# Side-chain replacements in a minibinder for a Sphingomonas DUF6894 protein

The starting design is a 63-residue minibinder that lays its first strand alongside a strand of its target, a DUF6894 domain-containing protein from Sphingomonas. None of these binders has been made or assayed; structures and outcomes alike are computed.

Target sequence: MRACPLVFRIQMPLYHFRIHDGMHEIAPTTEDLAGIEVARERAMGLLADLLRWSPASIWAGNDVRVEVSDGDKLVLFELFAFASVSSAGAAAGAGD

Starting design: SEEIRERAKEAVREENPDVASFIAVLVYERDPDGDDEFYYVVIEVDENGELVYEEFGAIELND

Co-folded model of the target and the binder:
Amino acid sequence: MRACPLVFRIQMPLYHFRIHDGMHEIAPTTEDLAGIEVARERAMGLLADLLRWSPASIWAGNDVRVEVSDGDKLVLFELFAFASVSSAGAAAGAGD
Amino acid sequence: SEEIRERAKEAVREENPDVASFIAVLVYERDPDGDDEFYYVVIEVDENGELVYEEFGAIELND
């Protein structure tokens, strides 16, 4: 904490990111970000990283999730990704 | 909240019945008015795992 008792501060809200790769929760991270729009971009980046790291997992039906909450632990939004394959539709003559 | 996610997955499948293979990314946001909304992007993936199409949509789960 800085020693100045009266400081004009840019309000840098705290955001908690809880990440689940479909099998286990990865250690949560906490970041000071300029606002919710930046938190959404950060969450999307984390999601993309998880898909890049574990591509076979999503195709096996393991959803990837990023939950974002504020400093009061109120969940603000959640991103999740899932893969859908219509094997019955494909087998029924959709494209074979 | 798993229940809500499963309902959202079903809704995306129902909204995109002609897409045989896709990855969807959904954004769940809490609505101050008490209704929860999902926004999503559907990325169509061909049999080789290549991206061929993107579609955007919205889903309400208060039915």

Binder residues Phe22, Ala24, Leu26 and Tyr28 form backbone hydrogen bonds with target Ser84, Phe82, Phe80 and Glu78, respectively. On one face of this shared sheet, the binder's first helix covers target Phe80 and Phe82. On the other, binder Ile23 and Val25 meet a nonpolar patch that includes target Met44, Leu47 and Trp59.

Each design is built on and compared with the reference, the best design so far. Residues belong to the binder unless identified as the target's.

## Design 1

What happens to predicted affinity when p.Ala24Ile + p.Val25Leu + p.Leu26His + p.Tyr28Asn is introduced?

Prediction: Affinity falls, and the starting design remains the reference. Three of these positions pair with the target's backbone, while Val25 touches target Met44 and Leu47. The variant cannot be placed reliably, so its contacts are unknown and no replacement can be singled out.

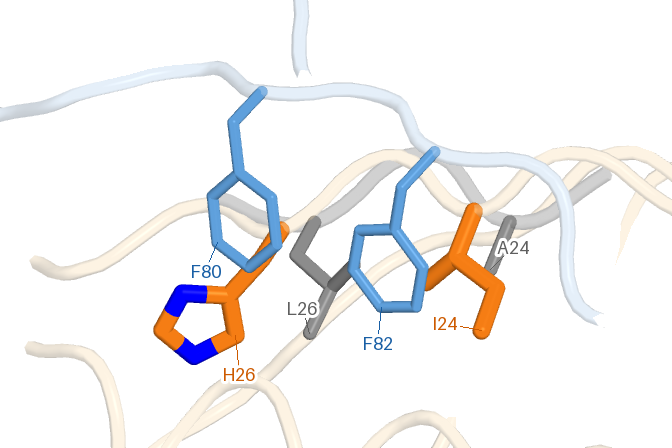
Close-up of p.Ala24Ile + p.Leu26His, with old side chains gray, new ones orange, and target Phe80 and Phe82 blue. Here and below, any dashes link polar atoms that lie close in one sampled model; only those that persist from model to model count as bonds in the text.

## Design 2

Does p.Glu2Gln + p.Ser21Pro + p.Tyr28Arg + p.Tyr53Phe cost anything in modelled binding?

Prediction: No, it gains binding and becomes the reference. Arg28 keeps the backbone bond to target Glu78 and adds a salt bridge that tyrosine cannot make. Pro21 rests against target Trp59, which serine only brushes. Either could explain the gain, which comes despite Ala20 losing its backbone bond to target Ser86. Positions 2 and 53 make no lasting contact.

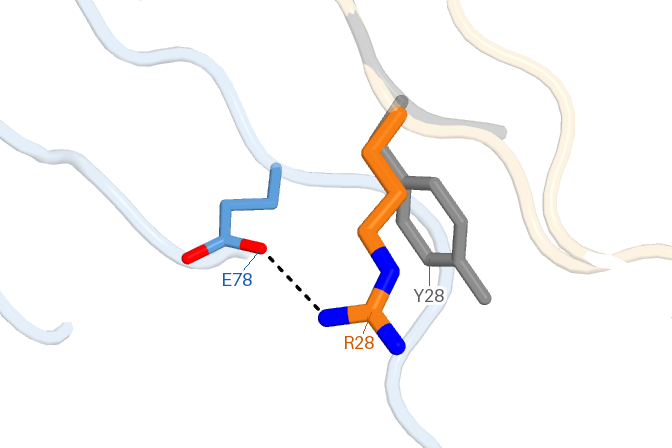
Close-up of p.Tyr28Arg with target Glu78.

## Design 3

Does p.Arg5His + p.Lys9Glu + p.Ala24Glu + p.Leu26Phe raise computed binding?

Prediction: It doesn't; it lowers it sharply, leaving no dependable bound arrangement. In the reference, Arg5 and Lys9 form salt bridges with target Glu78 and Asp63. Reversing the charge at 9 plausibly repels that aspartate, while larger side chains at 24 and 26 may crowd target Phe80 and Phe82.

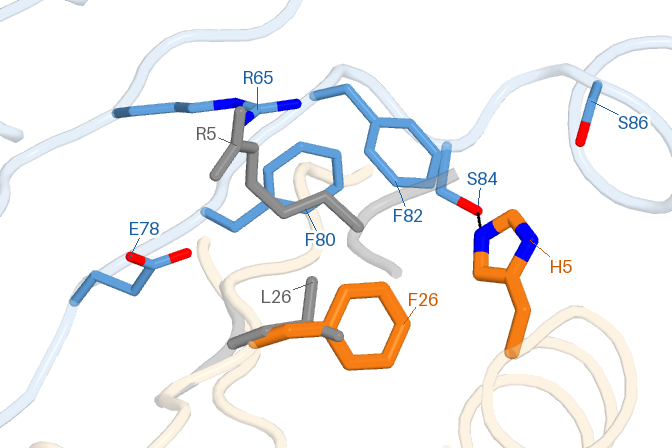
Close-up of p.Arg5His + p.Leu26Phe with target Arg65, Glu78, Phe80 and Phe82.

## Design 4

How does predicted binding shift, if at all, with p.Val12Ile + p.Arg28Gln + p.Glu29Val + p.Arg30Ser?

Prediction: It shifts downward. Neutral residues at 28 and 29 remove the salt bridges to target Glu78 and Arg40. Ile12 still touches target Phe82, and Ser30 gains a backbone bond to target Leu76. The lost charge pairs may contribute, although packing also changes elsewhere.

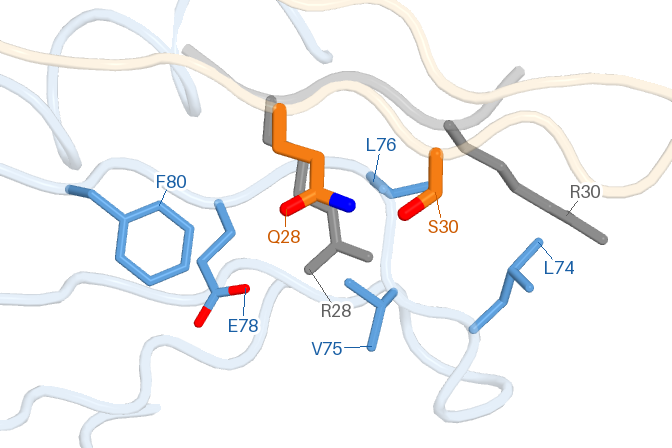
Close-up of p.Arg28Gln + p.Arg30Ser with target Leu76 and Glu78.

## Design 5

Would p.Arg5Lys tighten or loosen the modelled grip on the target?

Prediction: Loosen it. Lysine keeps the salt bridge to target Glu78 and the contact with target Phe80, but stops packing against target Arg65 while staying near its like charge. Arg28 also loses its salt bridge. Charge alone seems insufficient at 5, where arginine's reach and flat end group may matter.

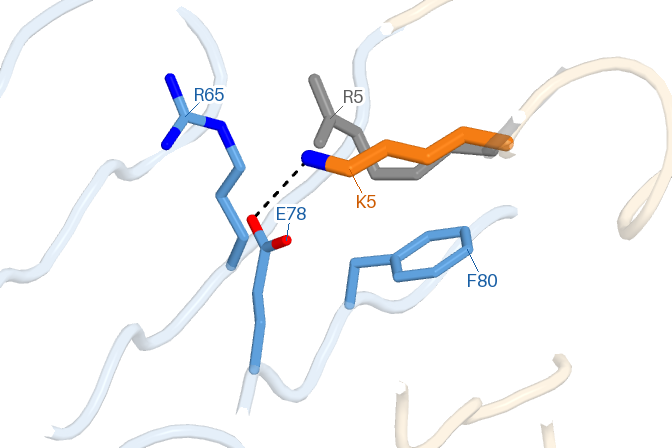
Close-up of p.Arg5Lys with target Arg65, Glu78 and Phe80.

## Design 6

What happens to expected affinity with p.Pro17Gln + p.Phe22Gln?

Prediction: Affinity falls. Gln22 retains the backbone bond to target Ser84 but gives up the ring's packing against target Phe82 and Ser84. Position 17 goes from no steady contact to grazing target Ser86, so the missing ring is the likelier cause.

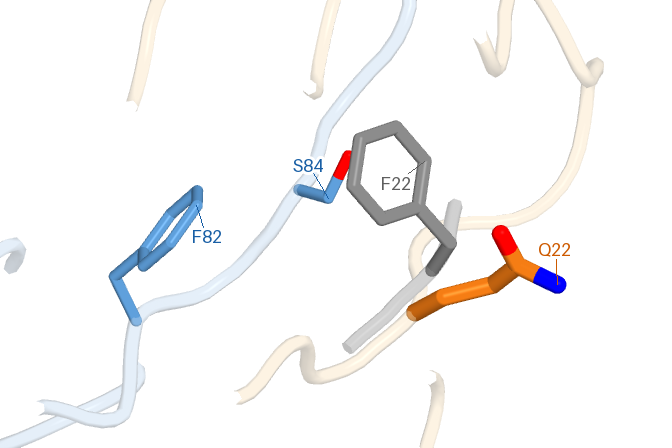
Close-up of p.Phe22Gln with target Phe82 and Ser84.

## Design 7

Does p.Glu6Trp + p.Phe22Met + p.Ala24Glu + p.Glu29Ile cost any predicted binding?

Prediction: Yes, a great deal is lost, and the binder's placement becomes uncertain. Replacing Glu6 removes a like charge near target Asp63, but the Phe22 ring and the acid that pairs with target Arg40 go too. As in design 3, a carboxylate at 24 may suit target Phe82 poorly.

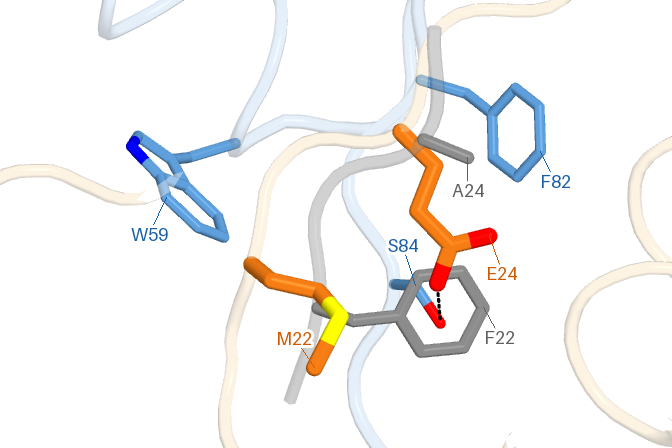
Close-up of p.Phe22Met + p.Ala24Glu with target Trp59, Phe82 and Ser84.

## Design 8

Does p.Ala24Leu + p.Val25Phe raise modelled binding?

Prediction: It doesn't; binding drops steeply, and no trustworthy complex emerges. In the reference, Ala24 meets target Phe82 and Val25 meets target Leu47, on opposite faces of the sheet. Both replacements are nonpolar but larger, suggesting too little room on at least one face.

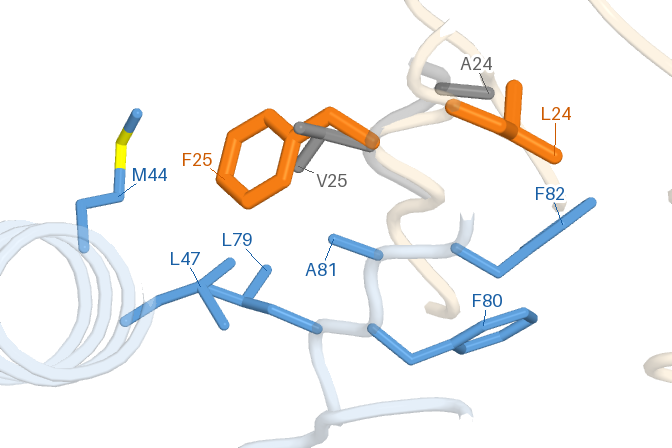
Close-up of p.Ala24Leu + p.Val25Phe with target Met44, Leu47 and Phe82.

## Design 9

How does computed binding shift, if at all, with p.Leu26Val?

Prediction: It shifts upward, making this the reference. Valine keeps leucine's backbone bond to target Phe80 and its packing against target Phe80 and Phe82. Elsewhere, Arg30 settles against target Val75 and Leu76, while Phe38 leaves target Phe80. Compact, beta-branched valine favors strands and may steady the pairing, though its own contacts don't explain the gain.

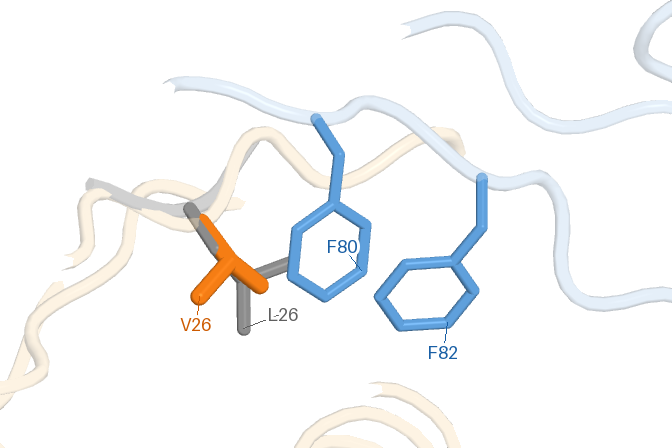
Close-up of p.Leu26Val with target Phe80 and Phe82.

## Design 10

Would p.Ala24Gln tighten or loosen the predicted grip?

Prediction: Loosen it greatly, with no reliable docking left. Ala24 both hydrogen-bonds to the backbone of target Phe82 and packs against that residue. This lone replacement shows that position 24 is itself sensitive. Designs with isoleucine, glutamate or leucine there also lose their placement, suggesting a limit on size whatever the polarity.

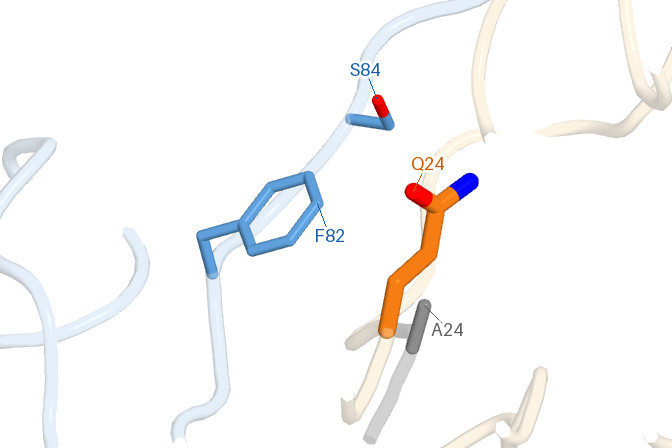
Close-up of p.Ala24Gln with target Phe82 and Ser84.

## Design 11

What happens to modelled affinity with p.Arg13Lys + p.Phe22Met + p.Val27Ala + p.Arg28Met?

Prediction: Affinity falls. Lys13 preserves contact with target Phe82, but Met22 does not. Ala27 scarcely reaches target Leu79, against which valine packs, and Met28 trades the salt bridge with target Glu78 for contact with target Phe80. The backbone bonds at 22 and 28 survive, pointing to side-chain losses as the cause.

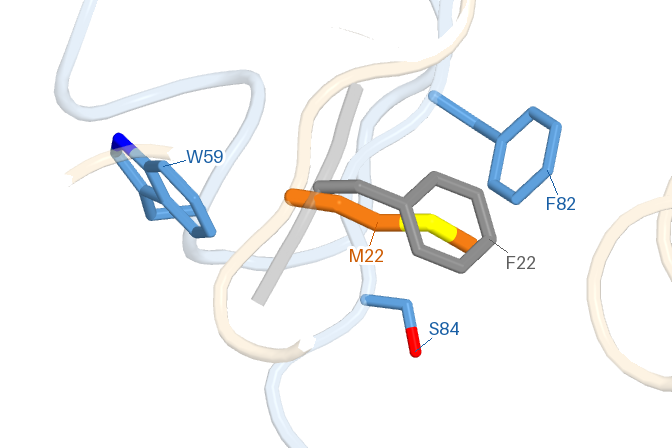
Close-up of p.Phe22Met with target Trp59, Phe82 and Ser84.

## Design 12

Does p.Val25Ala + p.Val27Leu cost anything in expected binding?

Prediction: No, it gains binding and becomes the reference. Ala25 gives up valine's packing against target Met44 and Leu47, while Leu27 reaches target Phe77 as well as Leu79. Binder Leu51, Phe53 and Phe56 now meet target Leu51, Ala48 and Met44, respectively. Less bulk at 25 may let the target's helix approach, but neither replacement is tried alone.

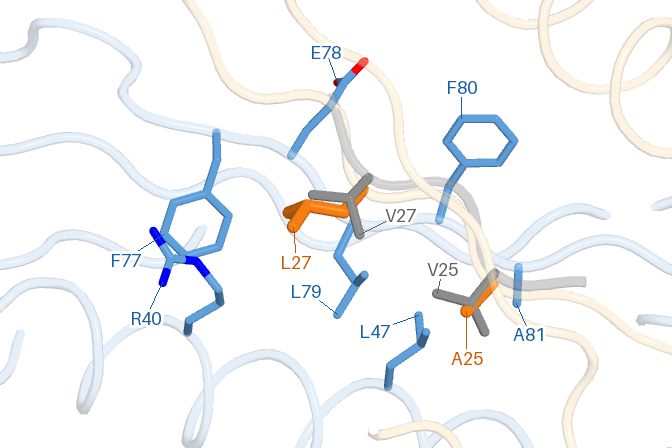
Close-up of p.Val25Ala + p.Val27Leu with target Leu47, Phe77 and Leu79.

## Design 13

Does p.Asn16Leu + p.Ile23Pro raise predicted binding?

Prediction: It doesn't; it lowers it substantially. Position 16 has no steady target contact either way. Pro23 still touches target Trp59 and exchanges target Ala83 for Ile58. Proline lacks an amide hydrogen and constrains the backbone, so it probably distorts the pairing strand. Consistent with that, Val26 loses contact with target Phe82.

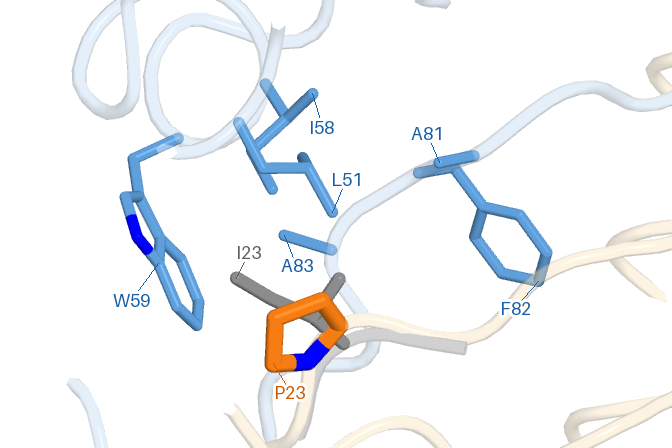
Close-up of p.Ile23Pro with target Ile58, Trp59 and Ala83.

## Design 14

How does modelled binding shift, if at all, with p.Phe22Val?

Prediction: It shifts far downward. Both residues bond to and pack against target Ser84, so the local contacts don't explain the drop. Elsewhere, Ile23 moves from target Ala83 to target Leu51 and Ile58, Val26 leaves target Phe82, and Phe56 leaves target Met44. The large ring may help seat the whole strand.

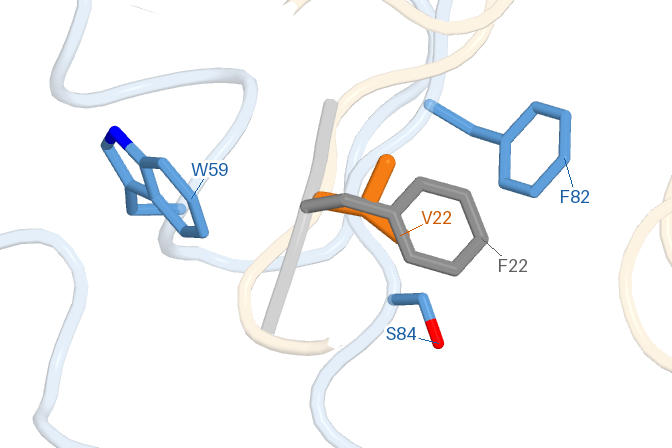
Close-up of p.Phe22Val with target Trp59, Phe82 and Ser84.

## Design 15

Would p.Arg5Tyr + p.Ala20Tyr + p.Val26Met + p.Leu27Ile tighten or loosen the computed grip?

Prediction: Loosen it greatly. Tyr5 offers target Glu78 a hydrogen bond in place of a salt bridge, and Tyr20 loses alanine's contact with target Ser86. Met26 and Ile27 keep their predecessors' partners, yet the helix contacts gained in design 12 disappear. Weaker charge pairing and altered seating may both contribute.

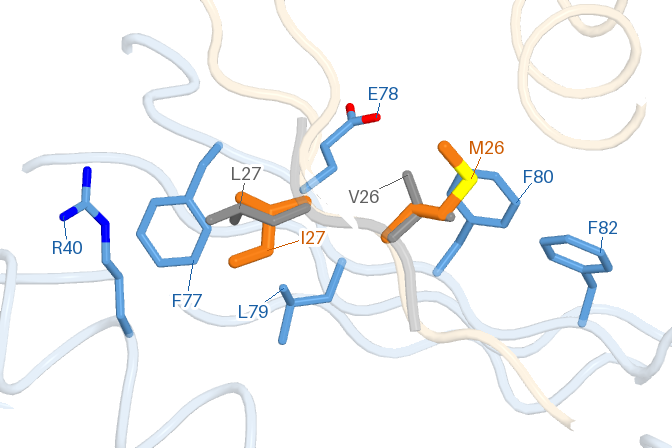
Close-up of p.Val26Met + p.Leu27Ile with target Phe77, Leu79, Phe80 and Phe82.

## Design 16

What happens to predicted affinity with p.Asn16Leu + p.Glu29Met?

Prediction: Affinity holds about steady, and the reference is unchanged. Met29 loses the salt bridge to target Arg40 but lies against target Arg40 and Phe77, so packing may compensate for charge. Leu16 again makes no steady contact, and its apparent tolerance here points to proline as the problem in design 13.

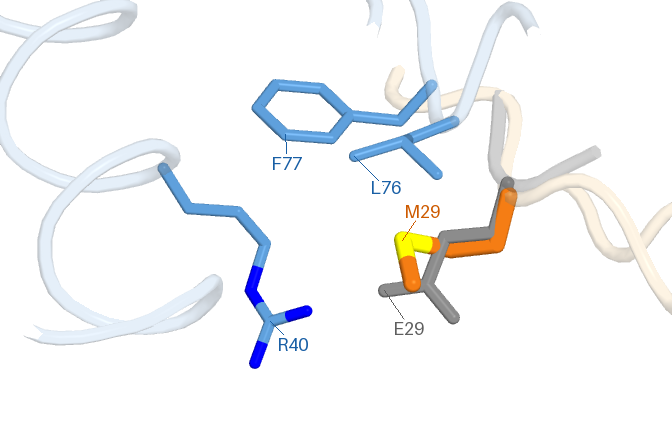
Close-up of p.Glu29Met with target Arg40 and Phe77.

## Design 17

Does p.Arg5Met + p.Ala8Pro + p.Arg30Gln + p.Ile43Asn cost any modelled binding?

Prediction: Yes, the loss is large, and the bound position is unresolved. Methionine cannot reproduce Arg5's salt bridge, and Arg30's contacts with target Val75 and Leu76 are put at risk. Ala8 and Ile43 only skim the target, but proline at 8 could break the helix covering target Phe80.

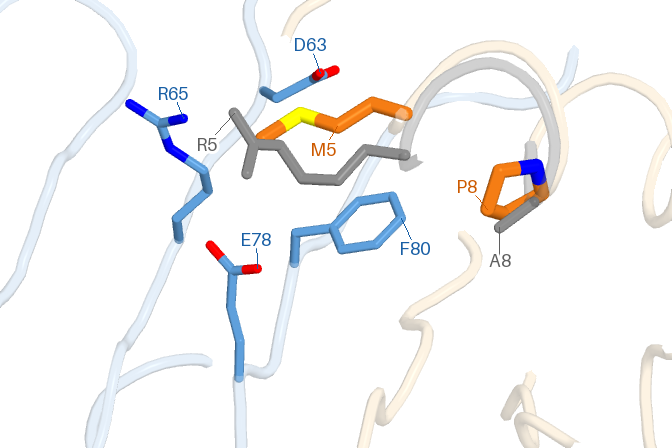
Close-up of p.Arg5Met + p.Ala8Pro with target Arg65, Glu78 and Phe80.

## Design 18

Does p.Pro21Ala + p.Leu27Val + p.Tyr39Phe + p.Leu51Val raise expected binding?

Prediction: It doesn't; it lowers it. Ala21 keeps target Trp59 but loses target Val85, Val27 no longer packs against target Phe77 and Leu79, and Val51 keeps target Ala48 but loses target Leu51. Position 39 makes no lasting contact. Smaller side chains plausibly leave nonpolar surface uncovered, outweighing gains such as Ala20's restored backbone bond.

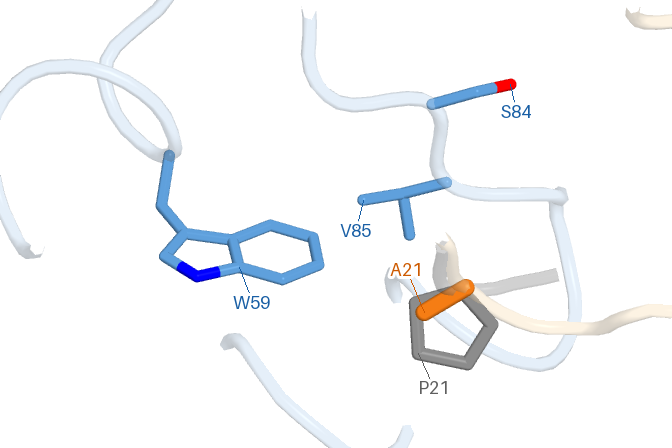
Close-up of p.Pro21Ala with target Trp59 and Val85.

## Design 19

How does predicted binding shift, if at all, with p.Lys9Ser + p.Ile23Met + p.Glu50Ser + p.Leu51Ala?

Prediction: It shifts far downward. Ser9 hydrogen-bonds to target Ser84 but loses lysine's salt bridge with target Asp63 and its cover of target Phe80 and Phe82. Ser50 drops the salt bridge to target Arg52, and Ala51 falls short of target Leu51. Met23 adds contact with target Ile58, apparently too little to compensate.

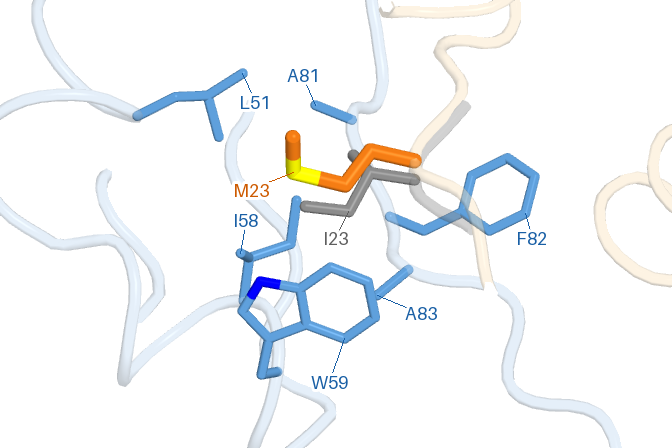
Close-up of p.Ile23Met with target Ile58, Trp59 and Ala83.

## The final design

Design 12 is the best overall and is predicted to bind far better than the start. It carries p.Glu2Gln + p.Ser21Pro + p.Val25Ala + p.Leu26Val + p.Val27Leu + p.Tyr28Arg + p.Tyr53Phe, accumulated through designs 2, 9 and 12.

Final sequence: SQEIRERAKEAVREENPDVAPFIAAVLRERDPDGDDEFYYVVIEVDENGELVFEEFGAIELND

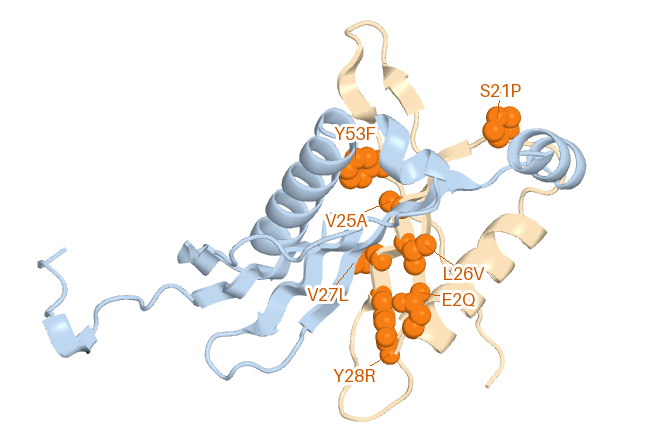
The final complex, with the target pale blue, the binder pale orange, and side chains that differ from the start as orange spheres.

## What this target wants from a binder

The predictions favor a regular strand whose positions 22, 24, 26 and 28 pair with the backbone of target Ser84, Phe82, Phe80 and Glu78. Single replacements support a large aromatic at 22, tiny alanine at 24 and compact valine at 26, along with arginine over lysine at helix position 5.

Combined replacements suggest, less firmly, Arg28 and Lys9 opposite target Glu78 and Asp63. On the other face, they favor Pro21 and Ile23 against target Trp59, a small residue at 25 together with Leu27 against target Phe77 and Leu79, and binder Leu51 against the target's helix. Position 29 appears to accept either glutamate or methionine.

The predictions argue against enlarging 24, removing the ring at 22, stripping the positive charges that face the target's acids, and putting proline inside the pairing strand or the helix.